An arginine, lying beside a tyrosine in a loop of the bacterial protein Lmo1659, marked the site against which an antibody Fv was varied. Structures and outcomes were all computed rather than measured, and every verdict on binding came from a score given to a predicted interface.

The target sequence was: MITYYFNNKADDKGRHEVHERTCRYLPENKTEIGVFSSCQDAIRQAKLQHFQKEFDGCFWCSRSCHKG

The starting Fv was: VH: EVQLVESGGGLVQPGGSLRLSCAASGFTFSSFSMNWVRQAPGKGLEWVGEIYPKSSFYTTHYAESVKGRFTISRDDSKNSLYLQMNSLKTEDTAVYYCARSPFQVIGGKIKVLRNLPWGQGTTVTVSS VL: DIVMTQTPLSLSVTPGQPASISCKSSQSFSSKKALLLFNWVLQKPGQSPQRLIYEVSKRASGVPDRFSGSGSGTDFTLKISRVEAEDVGVYYCMQSMPTTTFGQGTKLEIK

Modelled complex:
Amino acid sequence: MITYYFNNKADDKGRHEVHERTCRYLPENKTEIGVFSSCQDAIRQAKLQHFQKEFDGCFWCSRSCHKG
Amino acid sequence: EVQLVESGGGLVQPGGSLRLSCAASGFTFSSFSMNWVRQAPGKGLEWVGEIYPKSSFYTTHYAESVKGRFTISRDDSKNSLYLQMNSLKTEDTAVYYCARSPFQVIGGKIKVLRNLPWGQGTTVTVSS
Amino acid sequence: DIVMTQTPLSLSVTPGQPASISCKSSQSFSSKKALLLFNWVLQKPGQSPQRLIYEVSKRASGVPDRFSGSGSGTDFTLKISRVEAEDVGVYYCMQSMPTTTFGQGTKLEIK
């Protein structure tokens, strides 16, 4: 299990990228989601807490959740 | 005017320890990931490891060849990068360079930097 | 870890002639974000390495336009249209996805 964060700035498609704590591409301006065993669980929780935001997995650290 | 200056190299016996330093100036050191890269005599460049900024919790990653033996640390108040080398082997003999990351993550986006500053290197010799 | 394989490992070139260096990656650079992290580095004799090409094809500051980079997927190429004496040194491909790895180096000499 690891802590997940989302980028406070949305990408070009209006999605907030989700990253693991150890990601090389972790943004400085971020919000902690919590501790999860998967990016799927992290994104599910992020949607519940931030119902107006869209989320995408980081290409490198959360590839199974990455939509592009 | 970006400068990276390595120090602390020397001759050491196998199994010994050595600590390298890198003094940085001319940029906001605390905002960058920093790397150690080495070059054995007559050989190519080999990445040793990286340490992330405070905003990424000073996370470290290491090449498999040094994992468990080398530890990277930094002191942002002193603009300094360190490499603690333990259980040294003859194959660790190299010139060790400190290098600033080729990119930053700004606003969650990868900003590739046009120049990649490297230090002049410090020589570590591991032999009996 | 991503393995970067360069060919040739050594190259001897008559001044004024072209040169070409290949770099093959063990993993594909399948997205625009991944391509941002592919570089060429030159280490001139007695000097520290310096970046030559970044983002596959962009020249670093002060690099002459006779240097060009191209490629995608797993195959990348550095070309020098007309080799000059000052071009001697060892050329490395380099990637940072996310850990940094280098090719073995290609030594360029003038004959």
């Amino acid at each position: 299990m690891i802590t997940y964060y989302f980028n406070n700035k949305a990408d070009d498609k209006g999605r907030h990228e989700v990253h693991e704590r150890t990601c090389r591409y972790l943004p400085e301006n971020k919000t902690e989601i919590g501790v999860f065993s998967s990016c799927q669980d992290a994104i599910r929780q992020a949607k519940l807490q931030h119902f107006q935001k869209e989320f995408d997995g980081c290409f490198w650290c959360s590839r199974s959740c990455h939509k592009g | 005017e970006v400068q990276l200056v390595e120090s602390g190299g020397g001759l050491v016996q196998p199994g010994g320890s050595l600590r390298l330093s890198c003094a940085a100036s001319g940029f906001t050191f605390s905002s960058f990931s920093m790397n150690w890269v080495r070059q054995a005599p007559g050989k190519g460049l080999e990445w040793v490891g990286e340490i992330y900024p405070k905003s990424s919790f000073y996370t470290t990653h290491y090449a498999e060849s040094v994992k468990g033996r080398f530890t990277i640390s930094r002191d942002d108040s002193k603009n300094s990068l360190y490499l603690q080398m333990n259980s040294l082997k003859t194959e660790d003999t190299a010139v060790y360079y400190c290098a600033r990351s080729p990119f930053q993550v700004i606003g969650g986006k990868i900003k590739v930097l046009r120049n990649l500053p490297w230090g002049q290197g410090t020589t570590v010799t591991v032999s009996s | 870890d991503i393995v970067m394989t360069q060919t040739p490992l050594s190259l001897s070139v008559t001044p004024g002639q072209p040169a070409s260096i290949s770099c093959k990656s063990s993993q594909s650079f399948s997205s625009k974000k991944a391509l941002l992290l592919f570089n060429w580095v030159l280490q001139k004799p007695g000097q520290s390495p310096q970046r030559l090409i970044y983002e596959v094809s962009k020249r670093a500051s002060g690099v002459p336009d006779r240097f060009s980079g191209s490629g995608s997927g797993t195959d990348f190429t550095l070309k020098i249209s007309r080799v000059e004496a000052e071009d001697v040194g060892v050329y490395y491909c380099m990637q940072s996805m996310p850990t940094t790895t280098f090719g073995q180096g290609t030594k360029l000499e003038i004959k």

Binder residues carry the prefix H: (heavy chain) or L: (light chain), and target residues carry none. Numbering is sequential along each chain and follows no antibody scheme. In the starting model, H:E50 formed a salt bridge with the arginine, R24, while H:Y52 and H:F103 lay against it. The third loops of both chains met around Y25.

Design 1 combined H:S33W and H:F103L. The serine had hydrogen-bonded to R24, and the phenylalanine had rested against R24 and Y25. Predicted binding was weaker, so the starting Fv remained the current lead. The complex could not be modelled reliably, leaving no contacts to explain the result.

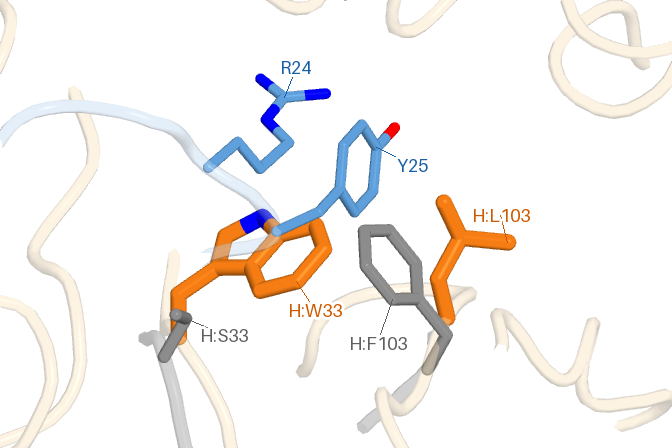
H:S33W and H:F103L beside R24 and Y25, with old side chains gray, new ones orange and target residues blue. In every panel, a dashed line is a polar contact in that particular model; a bond that most other predictions lack is treated as absent in the text.

Design 2 introduced L:S31H and L:M97G, at positions touching F59 and W60 respectively. It was superior by the score and became the current lead. The histidine stayed against F59, while the glycine backbone hydrogen-bonded to R24 and Y25. Removing the methionine may have let the main chain approach the target, although neither mutation was tested alone. Elsewhere, the heavy chain gained contacts with T22, C23 and P27, while H:S33 and H:S101 lost their bonds to R24.

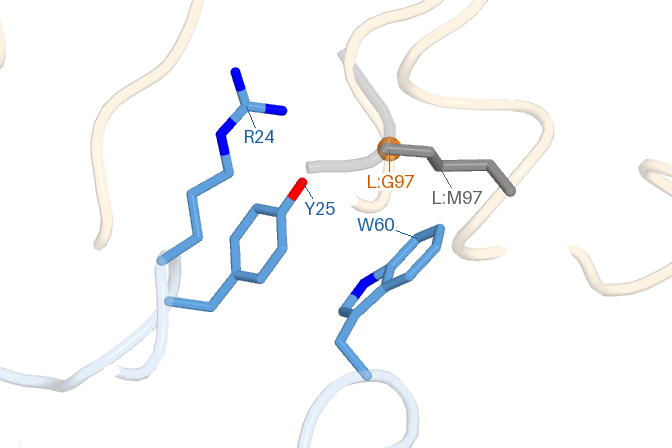
L:M97G with R24, Y25 and W60.

Design 3 paired H:S33H, where the serine now lacked a stable partner, with L:S96D, where the backbone bonded to R24 and Y25. The pair was predicted to improve binding and was carried forward. H:H33 hydrogen-bonded to the R24 backbone, and L:D96 preserved the existing bonds. The histidine's longer reach and a negative charge near the arginine could each have helped.

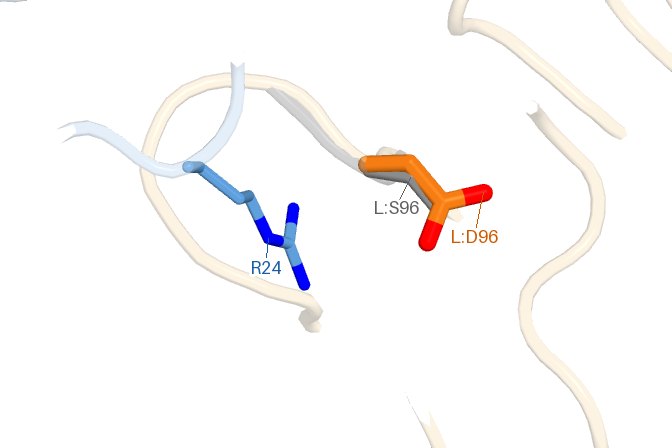
L:S96D beside R24.

Design 4 carried H:P53K and H:V105E. The proline had made no consistent contact, whereas the valine had lain against Y25 and P27. Predicted binding was stronger, and this design became the current lead. H:K53 also found no partner, but H:E105 kept the P27 contact and hydrogen-bonded to the E28 backbone, despite their like charges. H:G108 and L:H31 gained bonds to N7 and H66 respectively. This wider footprint perhaps outweighed bonds lost elsewhere to T22 and R24.

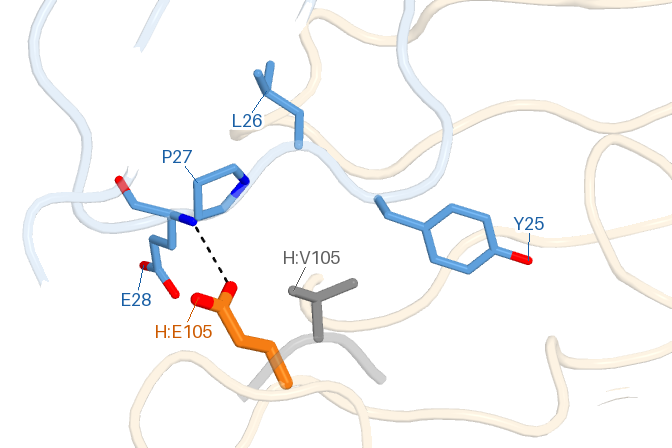
H:V105E with Y25, L26, P27 and E28.

In design 5, L:A34G replaced an alanine touching F59 and W60, and L:G97V replaced the glycine bonded to R24 and Y25. The result was inferior by the score and was set aside. L:G34 only grazed W60, and L:V97 met that ring but lost the backbone bonds. L:L37 and L:P98 also parted from W60, suggesting disturbed packing around the tryptophan.

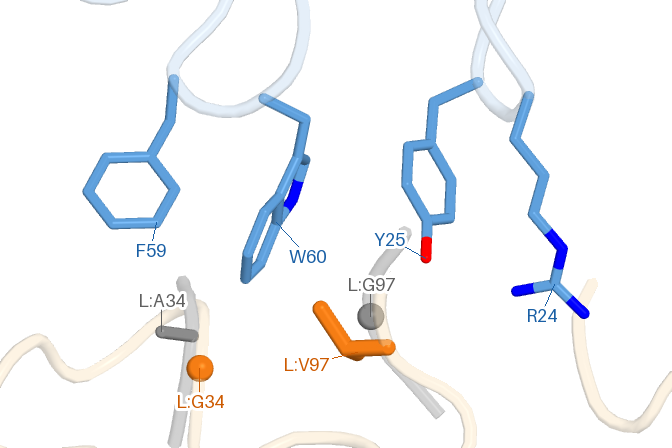
L:G97V and L:A34G with R24, Y25, F59 and W60.

Design 6 tested H:G108E, where the backbone had bonded to N7, and L:L37F, where the leucine had touched Y25 and W60. Predicted binding was essentially unchanged, and the current lead stood. The glutamate lay against K9, A10 and D11, and the phenylalanine retained both aromatic partners. The new contacts may have offset those lost at N7, at H66 and between L:A34 and W60.

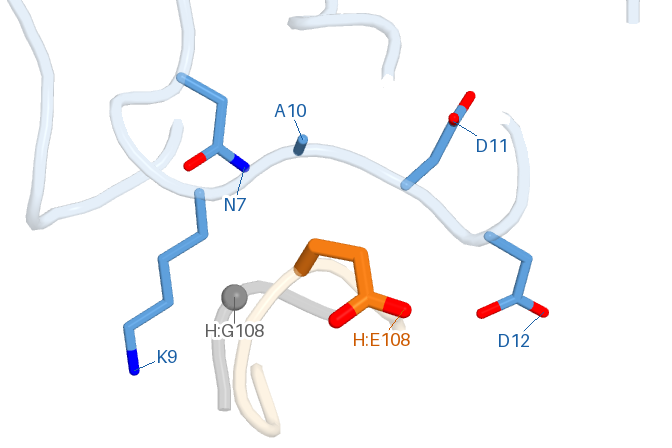
H:G108E with N7, K9, A10, D11 and D12.

Design 7 restored two starting residues through H:H33S and H:E105V, replacing side chains bonded to the backbones of R24 and E28. This was predicted to impair binding and was not retained. The serine had no lasting contact, and the valine returned to Y25 and P27. The N7 bond disappeared, as did a salt bridge that L:D96 made with R24 in the current lead. New bonds from H:Y52 apparently could not compensate for these polar losses.

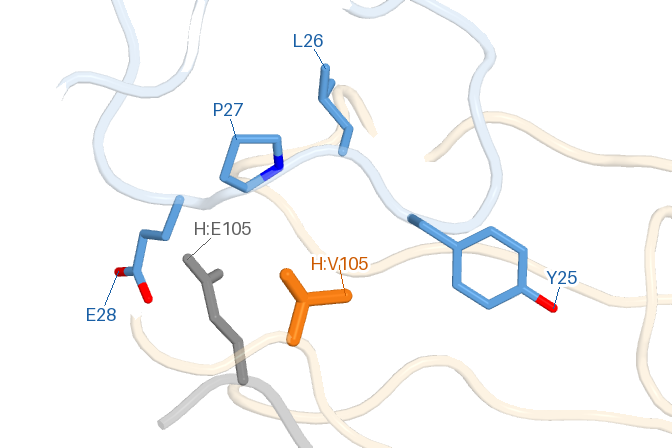
H:E105V with Y25, L26, P27 and E28.

Design 8 brought together H:Y52P and L:P98W, at residues resting on R24 and W60 respectively. Predicted binding was much weaker, and both were discarded. The new tryptophan reached F59 and W60, but H:P52 lost touch with R24, and the bonds to E28 and N7 vanished. Removal of the ring beside the arginine, a loop distorted by proline or crowding by tryptophan could each have been responsible.

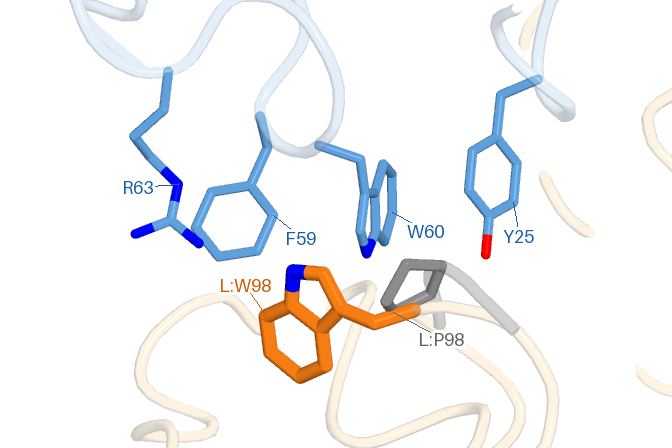
L:P98W with Y25, F59, W60 and R63.

Design 9 combined H:Y52R with L:G97V, altering the tyrosine against R24 and the glycine bonded to R24 and Y25. By the score it was far inferior to the current lead. H:R52 hydrogen-bonded to the T22 and C23 backbones but placed a positive charge against R24, while L:V97 again traded backbone bonds for contact with W60. Repulsion between the arginines probably added to any cost of the valine.

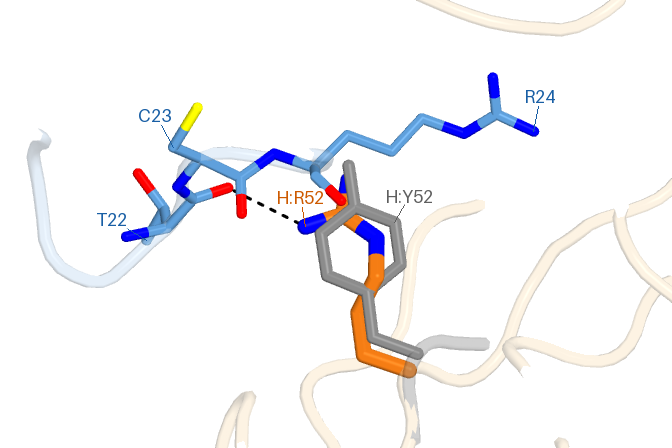
H:Y52R with T22, C23 and R24.

In design 10, H:E105K changed the glutamate that met P27 and E28, and H:I110Y changed an isoleucine lying on Y25. Predicted binding weakened, so neither was kept. The tyrosine maintained the Y25 contact, but the lysine merely brushed N7 and P27. Although a positive charge might seem suited to E28, no salt bridge formed, and the lost backbone bond may have mattered more.

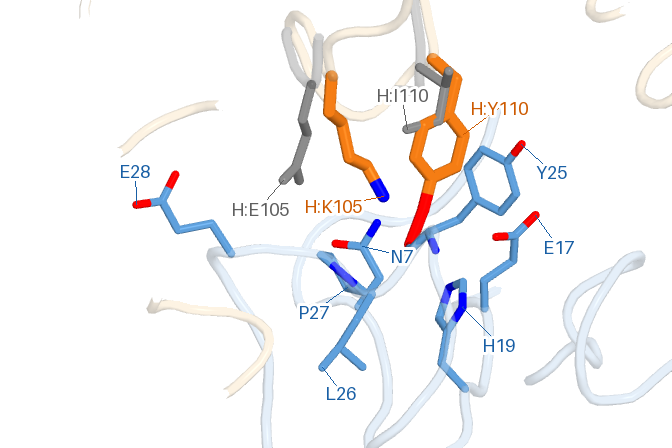
H:E105K and H:I110Y with N7, E17, H19 and Y25 to E28.

Design 11 introduced H:N35G, at an asparagine only skimming R24, and L:G97P, at the glycine bonded to R24 and Y25. It was about level with the current lead by the score and did not replace it. Neither new residue held a target contact, and L:L37 and L:P98 left W60. The contacts did not explain why these losses were tolerated.

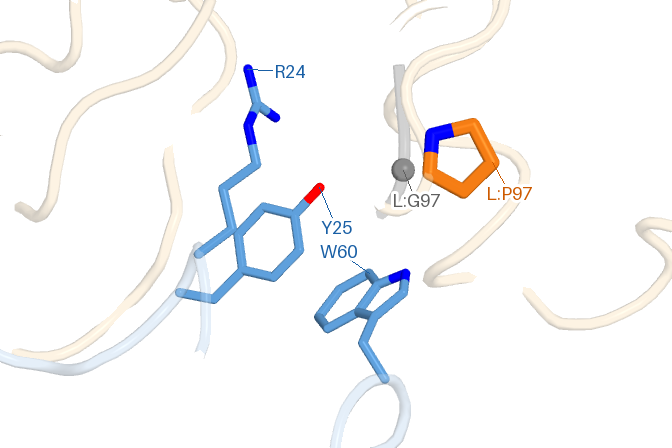
L:G97P with R24, Y25 and W60.

Design 12 exchanged two rings flanking R24 through H:Y52V and H:F103L; the phenylalanine had also touched Y25. The mutations were predicted to impair binding severely and were dropped. The valine scarcely reached R24, the leucine held only Y25, and the L:D96 salt bridge was lost. Broad aromatic faces probably enclosed the arginine better than smaller, branched side chains could.

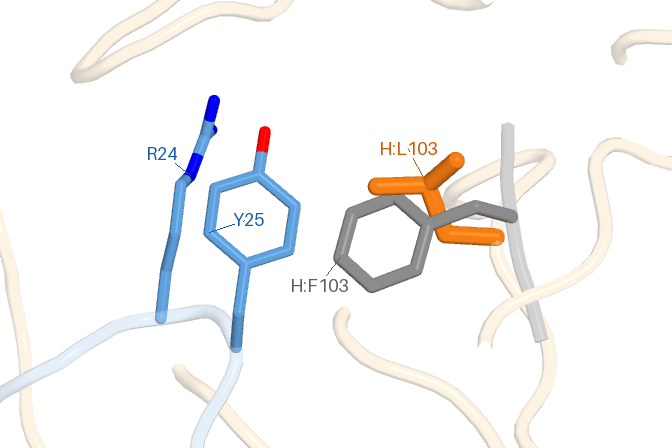
H:F103L beside R24 and Y25.

Design 13 applied H:I110E to the isoleucine on Y25 and L:G97F to the glycine bonded to R24 and Y25. Predicted binding was weaker than for the current lead. The glutamate still touched Y25 but sat near the similarly charged E17. The phenylalanine met W60 without the backbone bonds, and L:H31 lost H66. Both repulsion and added bulk were plausible causes.

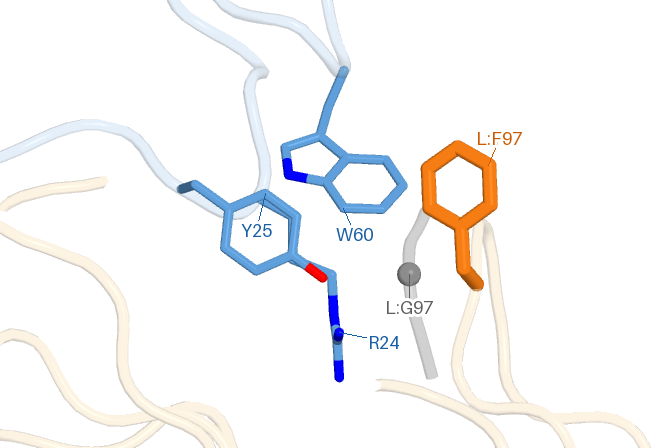
L:G97F with R24, Y25 and W60.

Design 14 comprised H:E50T and H:F57V. The glutamate had formed a salt bridge with R24, and the phenylalanine had nestled among Y5, R21, L26 and K30. The design proved greatly inferior by the score and was rejected. The threonine made no stable contact, the valine retained only R21, and bonds to K30 and E28 were lost. Shortening both side chains removed a charge pair and a broad packing surface, and either loss might have dominated.

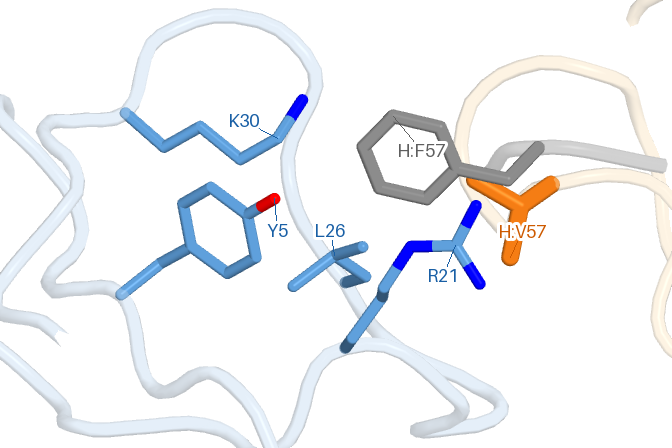
H:F57V with Y5, R21, L26 and K30.

Design 15 joined L:D96S to L:G97P. Both old residues had made backbone bonds to R24 and Y25, and the aspartate had also paired with the charge of R24. The combination was predicted to impair binding and was not adopted. The serine kept only the backbone bond to R24, and the proline lay against W60. Since proline had been tolerated in design 11, losing the aspartate was the likelier cause, although that design also carried H:N35G.

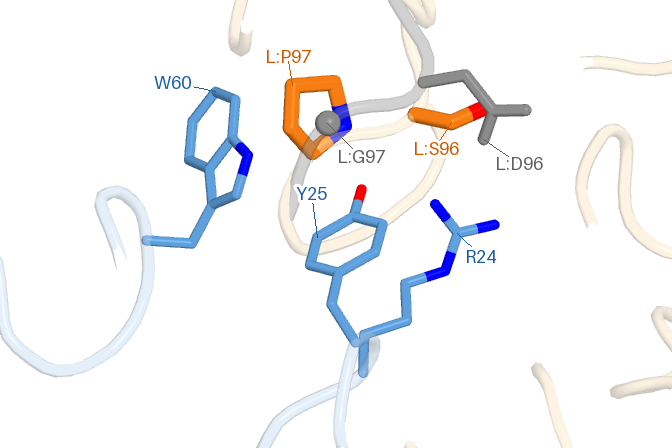
L:G97P and L:D96S with R24, Y25 and W60.

Design 4 was therefore the best overall, with a confidently modelled interface and far stronger predicted binding than the starting Fv. It carried H:S33H, H:P53K, H:V105E, L:S31H, L:S96D and L:M97G.

Its sequence was: VH: EVQLVESGGGLVQPGGSLRLSCAASGFTFSSFHMNWVRQAPGKGLEWVGEIYKKSSFYTTHYAESVKGRFTISRDDSKNSLYLQMNSLKTEDTAVYYCARSPFQEIGGKIKVLRNLPWGQGTTVTVSS VL: DIVMTQTPLSLSVTPGQPASISCKSSQSFSHKKALLLFNWVLQKPGQSPQRLIYEVSKRASGVPDRFSGSGSGTDFTLKISRVEAEDVGVYYCMQDGPTTTFGQGTKLEIK

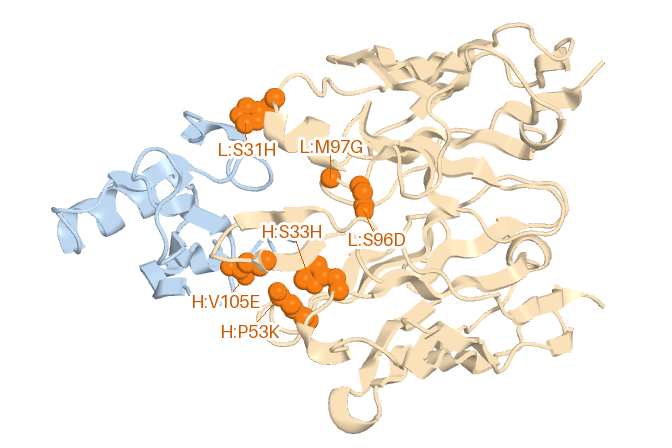
The whole final complex, with the target pale blue, the binder pale orange and side chains differing from the start as orange spheres.

Because mutations always came in pairs, the preferences of single positions remained inferences. Above all, the predictions favored enclosing R24 with aromatic rings at H:52 and H:103 and acidic side chains at H:50 and L:96, with histidine at H:33 bonding to its backbone. At L:97 they favored glycine, with proline tolerated in one pairing. Around this core, they favored a large hydrophobic ring at H:57, glutamate at H:105 reaching the E28 backbone, histidine at L:31 against F59 and H66, and nonpolar residues at H:110, L:34, L:37 and L:98 covering Y25, F59 and W60. They argued against shrinking the side chains around R24, placing a positive charge beside it or a negative one near E17, and filling L:97 with methionine, valine or phenylalanine.